# A helical minibinder against a PemK/MazF family toxin

Target, a type II toxin-antitoxin system toxin from Actinomycetota: MNRGDVCWVELPSEKRRPAVVLTRTEAIPVMRKVTVAFLTGTVRDIPTEVRLGPDDGLPKECVASLDNLRAINRALLSEPIAGLSGPRMHEVCKALAIATGCD

Starting binder, 65 residues: SEEKFVDEFLKEAAKILKKVYKKYGDKDERLQKVFKKYKENKSFDEKMTSAFKLINKYFKELEAQ

Modelled complex:
């Protein structure tokens, strides 16, 4: 599991959702929880969204929403279904900075 | 809704599986097994996580043409 992986989040009380892993790769093995941003089909065209799609190895167009962060028990994440490129993760980082007021 | 998004996400994955199977199915027994499972379940679902990796590999090759 690496930063930038897109995984299913397997929550018992909710429908499973795809999410991108944000936690630094080297920290993941030593942490119980990892931070993720959920993918959604609802596009608002705001600076905290990153458009993703087939060019990223996903089956359809969607957005990673950096306003929708959650710390998830690592054991509830599936094997990766895709991995975002370095340039894509740079876009994610910019959106995260805006979402958290760190820009 | 998020349920509708997940359903559409999985439908598109099934569409890609069919395209990839048509072109590469005879060349890779793993694709044959994935497609057989898809037909038995009458759907593509997220429990087929290893299938996503395999499909995505061939889909990138297909789109590069």
């Amino acid at each position: 599991m690496n930063r930038g992986d897109v995984c299913w989040v397997e929550l018992p009380s909710e429908k499973r959702r795809p999410a991108v892993v944000l936690t630094r790769t080297e920290a993941i093995p030593v942490m119980r929880k990892v931070t993720v941003a959920f993918l959604t089909g609802t596009v608002r065209d705001i600076p905290t969204e990153v458009r993703l799609g087939p060019d990223d190895g996903l089956p359809k167009e969607c957005v990673a929403s950096l306003d929708n962060l959650r710390a998830i028990n690592r054991a509830l994440l599936s094997e990766p279904i895709a991995g975002l490129s370095g340039p894509r993760m740079h876009e994610v980082c910019k959106a995260l900075a805006i979402a958290t007021g760190c820009d | 809704s998020e349920e509708k998004f997940v359903d559409e996400f999985l439908k598109e994955a099934a569409k890609i599986l069919k395209k990839v199977y048509k072109k590469y199915g005879d060349k890779d027994e793993r694709l044959q097994k994935v497609f057989k499972k898809y037909k038995e379940n009458k759907s593509f679902d997220e429990k087929m996580t290893s299938a996503f990796k395999l499909i995505n590999k061939y889909f990138k090759e297909l789109e590069a043409q």

Helices 1 and 3 of the binder lie across a target surface that includes strand residues W8, P18, L39 and I81, a loop running from G57 to E61, and the basic stretch K15, R16 and R17. All structures and outcomes here are computed predictions, with no experimental check. Each round makes substitutions in the parent, the best design so far, and is judged against it.

## Helix 1 and the target loops

Round 1 tests E12R, at a glutamate that rests against target P59 and K60. The substitution is predicted to be damaging, and the variant has no reliable placement on the target. The reversed charge may be repelled by target K60.

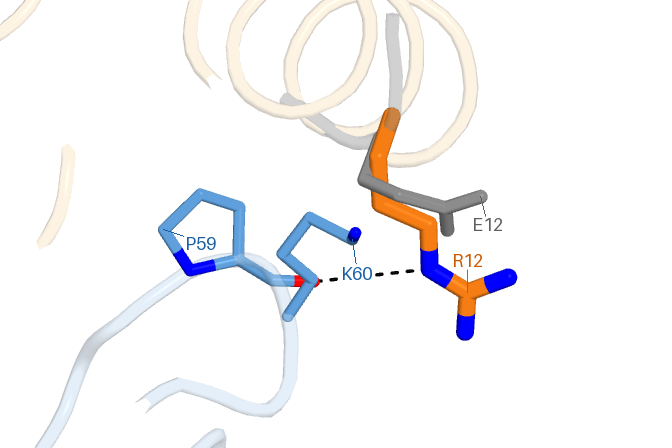
E12R beside target P59 and K60, with the old side chain gray, the new one orange and target residues blue. In every panel, a dashed line is a polar contact in that particular model; the description keeps to bonds found in a majority of the models.

In round 2, E3L replaces a glutamate lying against target K15. It is predicted to be tolerated, with no clear gain, so the parent stays. Leucine still touches the lysine, suggesting that nonpolar contact can serve here.

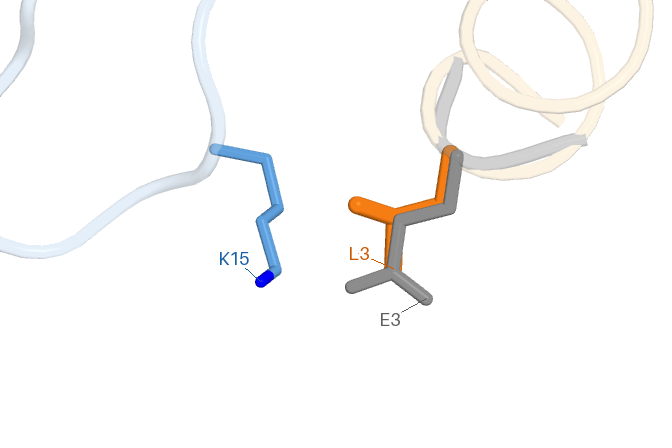
E3L beside target K15.

Round 3 shortens a side chain with E2D. The glutamate leans on target R17, forms a salt bridge with it and hydrogen bonds to target T40. The change is predicted to be tolerated but is not adopted. Aspartate loses the packing yet keeps both polar interactions, which probably matter more than length.

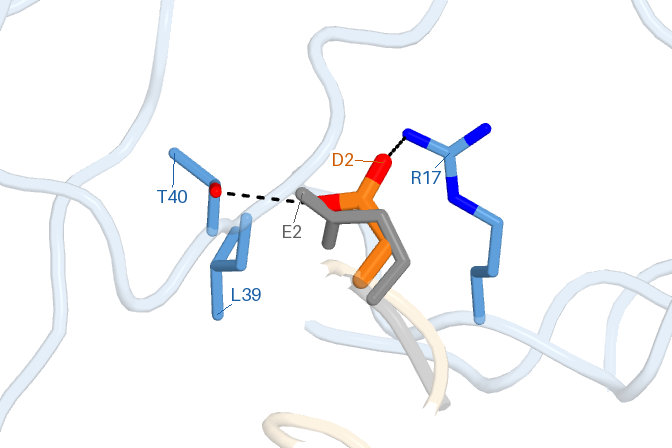
E2D with target R17, L39 and T40.

F5N, in round 4, alters a phenylalanine nestled among target P18, L39, T40, G41, K60 and C62. The prediction is that this is damaging. No dependable binding arrangement emerges, plausibly because a small polar amide cannot fill the space the ring occupied.

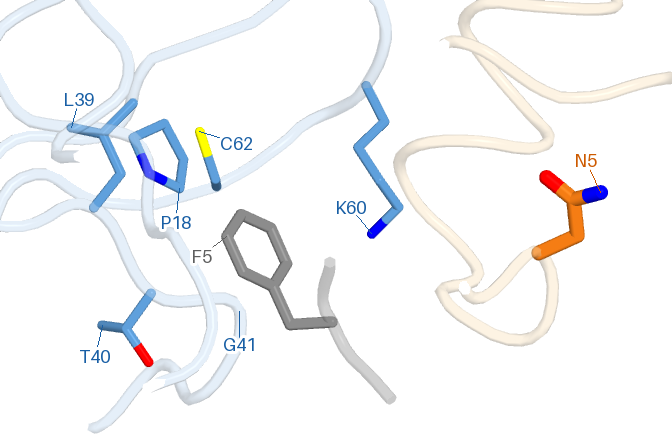
F5N, overlaid on the parent's pose, with target P18, L39, T40, G41, K60 and C62.

## The surface around target W8, P59 and I81

Round 5 moves to helix 3 with T49M, where threonine touches only target I81. This is predicted to be advantageous, and the variant becomes the parent. Methionine reaches target W8 and P59 as well as I81, so its longer, flexible side chain probably covers the hydrophobic surface better. Nearby, binder F52 trades target I81 for L58, and binder K53 gains target A82.

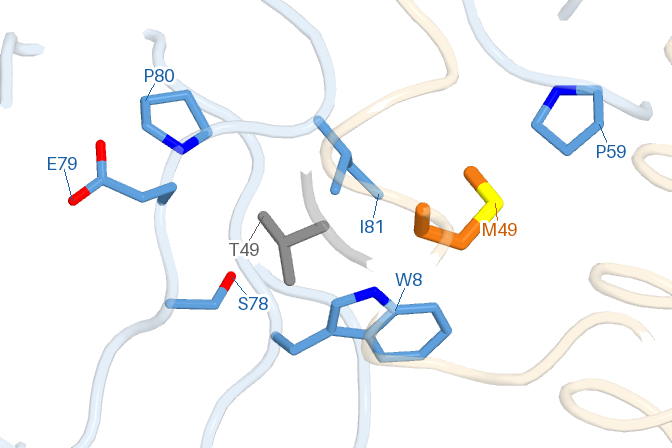
T49M with target W8, P59, P80 and I81.

Round 6 combines E46L and K53E. The glutamate sits against target W8 and R16, and the lysine along target P80, I81 and A82. Together they are predicted to be damaging. The new leucine keeps its neighbours, but the new glutamate retains only target I81, and binder M49 loses target P59. Thinner packing or the lost acid beside target R16 could be responsible.

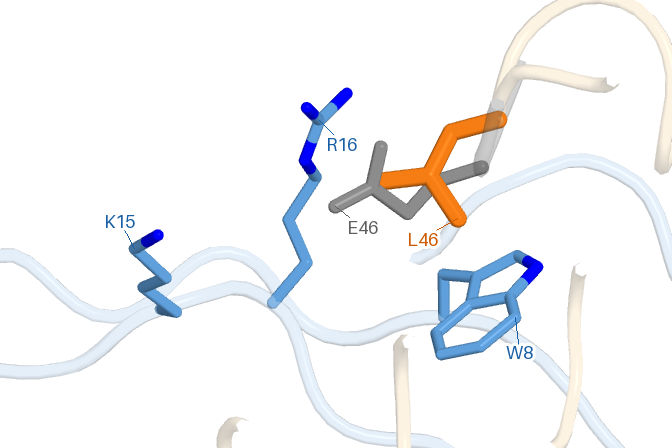
E46L with target W8, K15 and R16.

V6N and I16N make up round 7, replacing side chains that contact target W8 and P59, respectively. The pair is predicted to be severely damaging, leaving the binder's position uncertain. Both put an amide where hydrocarbon met a ring, a likely cost that cannot be divided between them.

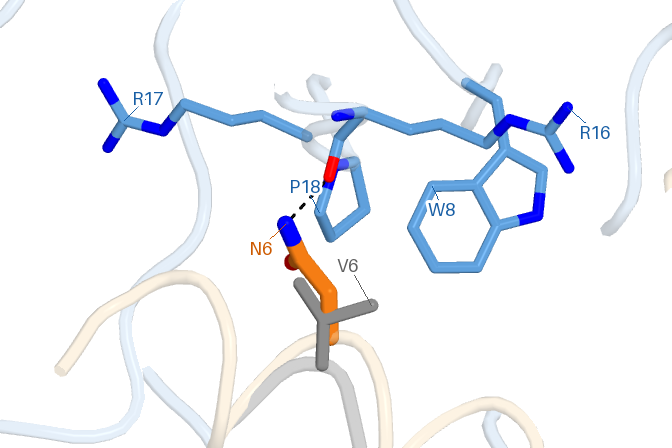
V6N with target W8, R16, R17 and P18.

Round 8 introduces F5Q and F9S. Binder F5 occupies its site by target P18 and L39, while binder F9 spans target W8, L58, P59, K60 and I81. The change is predicted to be highly damaging, and no convincing complex forms. Losing both rings presumably strips out much of the interface's hydrophobic centre, although the share due to F9S is unknown.

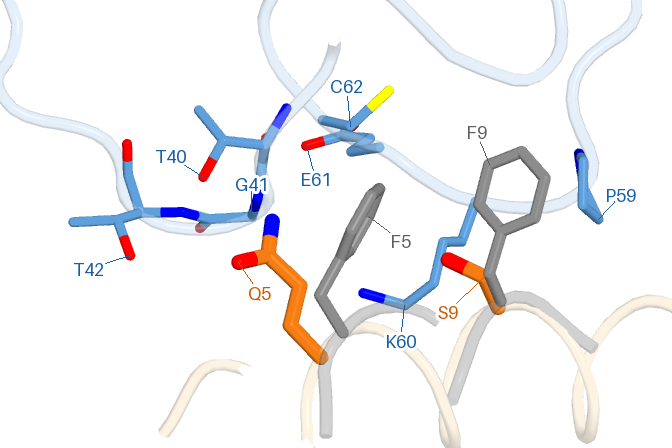
F5Q and F9S, overlaid on the parent's pose, with target T40, G41, P59, K60 and C62.

In round 9, E2D returns alongside F52W. Binder E2 makes polar contacts with target R17 and T40, and binder F52 lies on target L58 and P59. The combination is predicted to be strongly advantageous, and both substitutions are carried forward. Aspartate preserves the polar contacts. Tryptophan keeps those of the old ring, adds target I81 and hydrogen bonds to the backbone of target G57, which phenylalanine's side chain cannot do. Elsewhere, binder K60 gains a hydrogen bond to the target P54 backbone, while binder M49 and K53 lose target P59 and A82, respectively. Since E2D alone made little difference earlier, tryptophan is the likelier source of the gain.

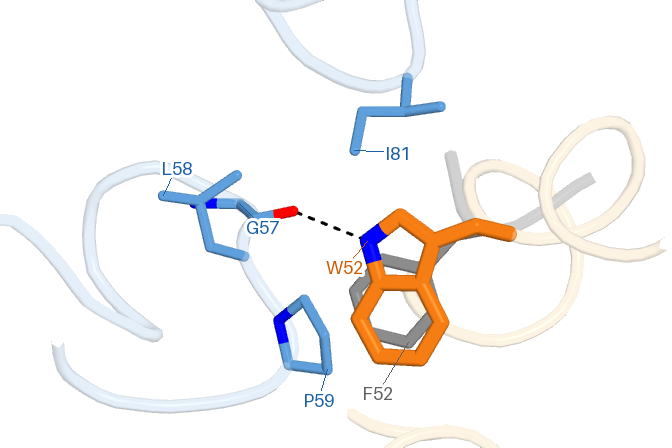
F52W with target G57, L58, P59 and I81.

Round 10 enlarges a leucine that contacts target W8, through L10F. This is predicted to be damaging. Phenylalanine still meets the tryptophan, but binder F9, A13 and E46 lose target I81, P59 and W8, respectively. The rigid ring may nudge the binder out of its close fit.

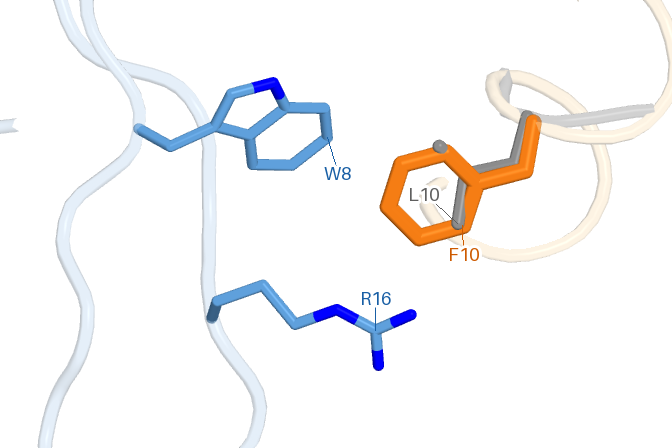
L10F with target W8 and R16.

A13F and I16L, in round 11, change two residues that both touch target P59. The result is predicted to be very damaging, with no trustworthy docked structure. A ring in place of alanine's methyl group may crowd the proline, though the altered branching at binder position 16 could also contribute.

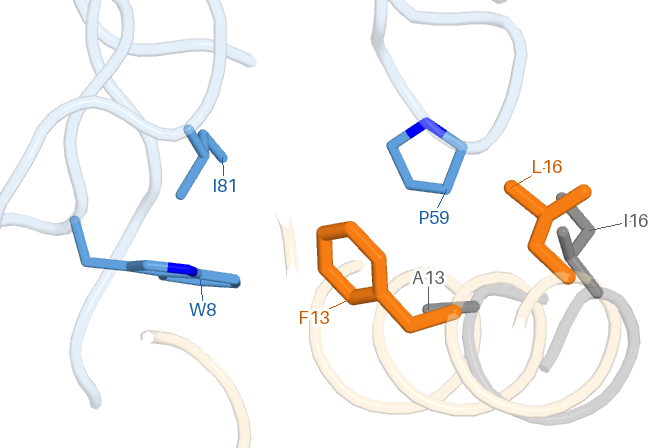
A13F and I16L with target W8, P59 and I81.

## The basic stretch and neighbouring contacts

Round 12 tests E46R at the glutamate adjoining target W8 and R16. The charge reversal is predicted to be damaging. Arginine leaves target W8 and lies against target K15 and R16, close enough to the lysine that repulsion is a likely cause. Binder D2 also loses its hydrogen bond to target T40.

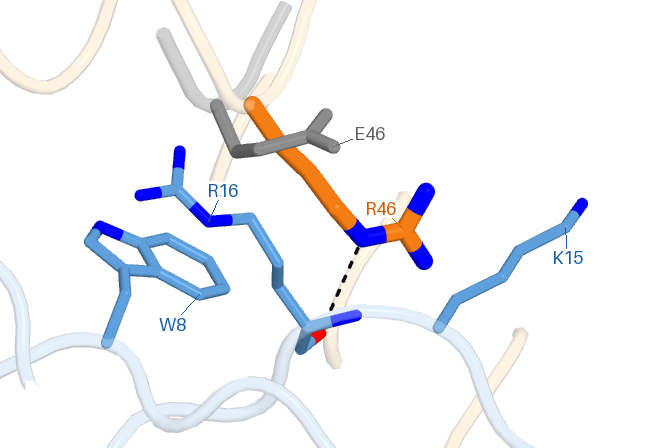
E46R with target W8, K15 and R16.

Round 13 changes the same glutamate with E46S and adds N56Y, at an asparagine that only grazes target G57. The pair is predicted to be advantageous and enters the parent. Serine stays against target W8 and R16 and forms hydrogen bonds with R16, including one involving backbone. Tyrosine rests on target G57 and hydrogen bonds to the target P54 backbone, as binder K60 gives up its own bond there. Binder F5 also picks up target K60. Either substitution could explain the gain, but an acid at position 46 appears dispensable.

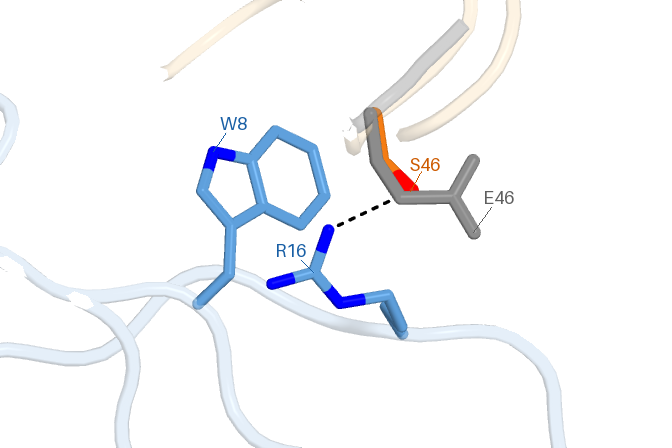
E46S with target W8 and R16.

F5R and E12P follow in round 14. The phenylalanine fills its site beside target P18 and L39, and the glutamate contacts target P59 and K60. This pairing is predicted to be severely damaging, and the binder finds no well-defined position. Arginine brings charge into a largely nonpolar site and proline tends to break helices, so either might suffice.

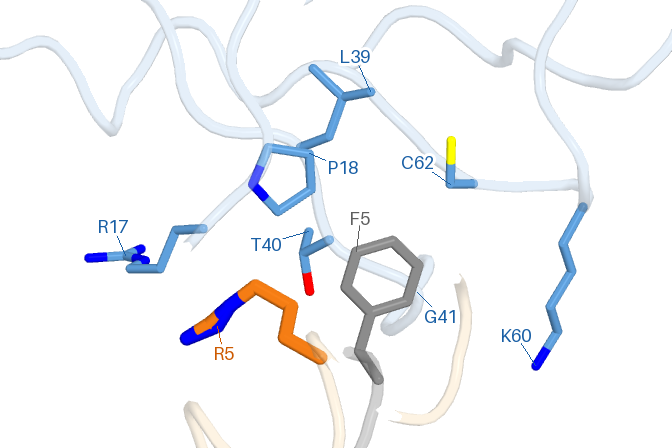
F5R with target R17, P18, L39, T40, G41, K60 and C62.

Round 15 applies D2E and E3K to acids that form salt bridges with target R17 and K15, respectively. The substitutions are predicted to be damaging. Glutamate at position 2 keeps its bridge and hydrogen bonds to target T40, but the new lysine makes no lasting target contact, and binder S46 loses its backbone hydrogen bond with target R16. Because the two acids were interchangeable in round 3, positive charge near target K15 is the more probable cause.

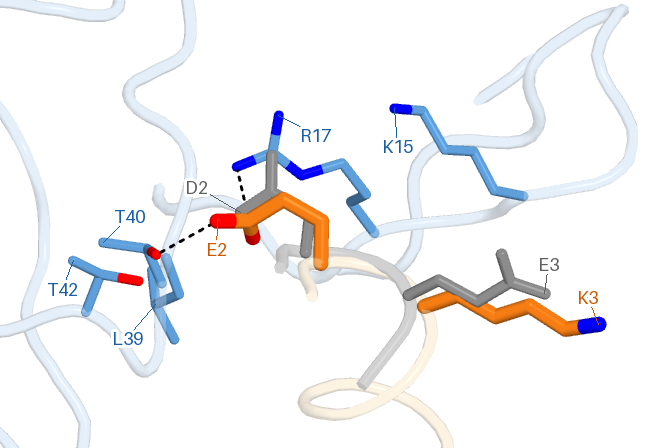
D2E and E3K with target K15, R17, L39 and T40.

Round 16 joins D2L with F9Y. The aspartate pairs with target R17, and the phenylalanine contacts target W8, P18, P59 and I81. The combination is predicted to be strongly damaging. Leucine touches the arginine but cannot form a salt bridge, while tyrosine exchanges target I81 for K60. Binder F5 loses target K60, and binder V6 shifts from target R17 to K15. The missing charge pair and a hydroxyl in nonpolar surroundings are both plausible causes.

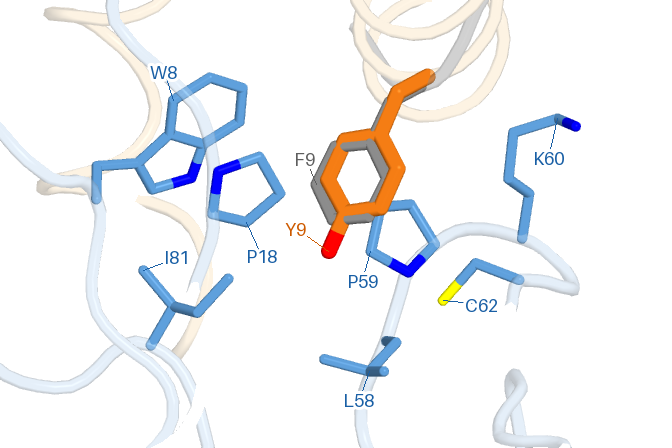
F9Y with target W8, P18, L58, P59, K60, C62 and I81.

## What the site asks of a binder

The best design, from round 13, carries E2D, E46S, T49M, F52W and N56Y. It is predicted to be far better than the starting binder, and its interface is modelled with confidence.

Final binder: SDEKFVDEFLKEAAKILKKVYKKYGDKDERLQKVFKKYKENKSFDSKMMSAWKLIYKYFKELEAQ

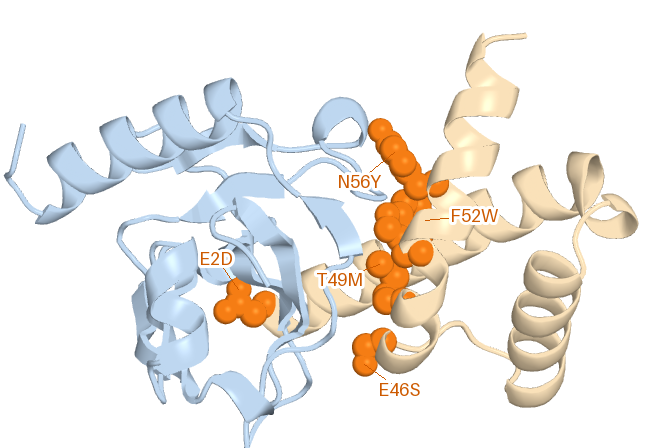
The final complex, with the target pale blue, the binder pale orange and side chains that differ from the start as orange spheres.

The predictions favor a closely fitted hydrophobic centre. On the binder, F5 fills the site by target P18 and L39, and F9 bridges target W8 and P59. Compact nonpolar residues at binder positions 6, 10, 13 and 16 surround them, although only position 10 was tested alone. Helix 3 does best with methionine at 49 over target W8 and I81, K53 along target P80 and I81, and aromatic hydrogen bond donors at 52 and 56 that reach the backbone of target G57 and P54.

At the basic edges, the predictions favor either acid at binder position 2 facing target R17, glutamate at 12 beside target K60, and serine at 46 by target R16, tested only together with Y56. Position 3 accepted leucine in place of glutamate in the starting design. They disfavor positive charge at binder positions 12, 46 and probably 3, polar replacements in the hydrophobic centre, and extra bulk at position 10 and probably 13.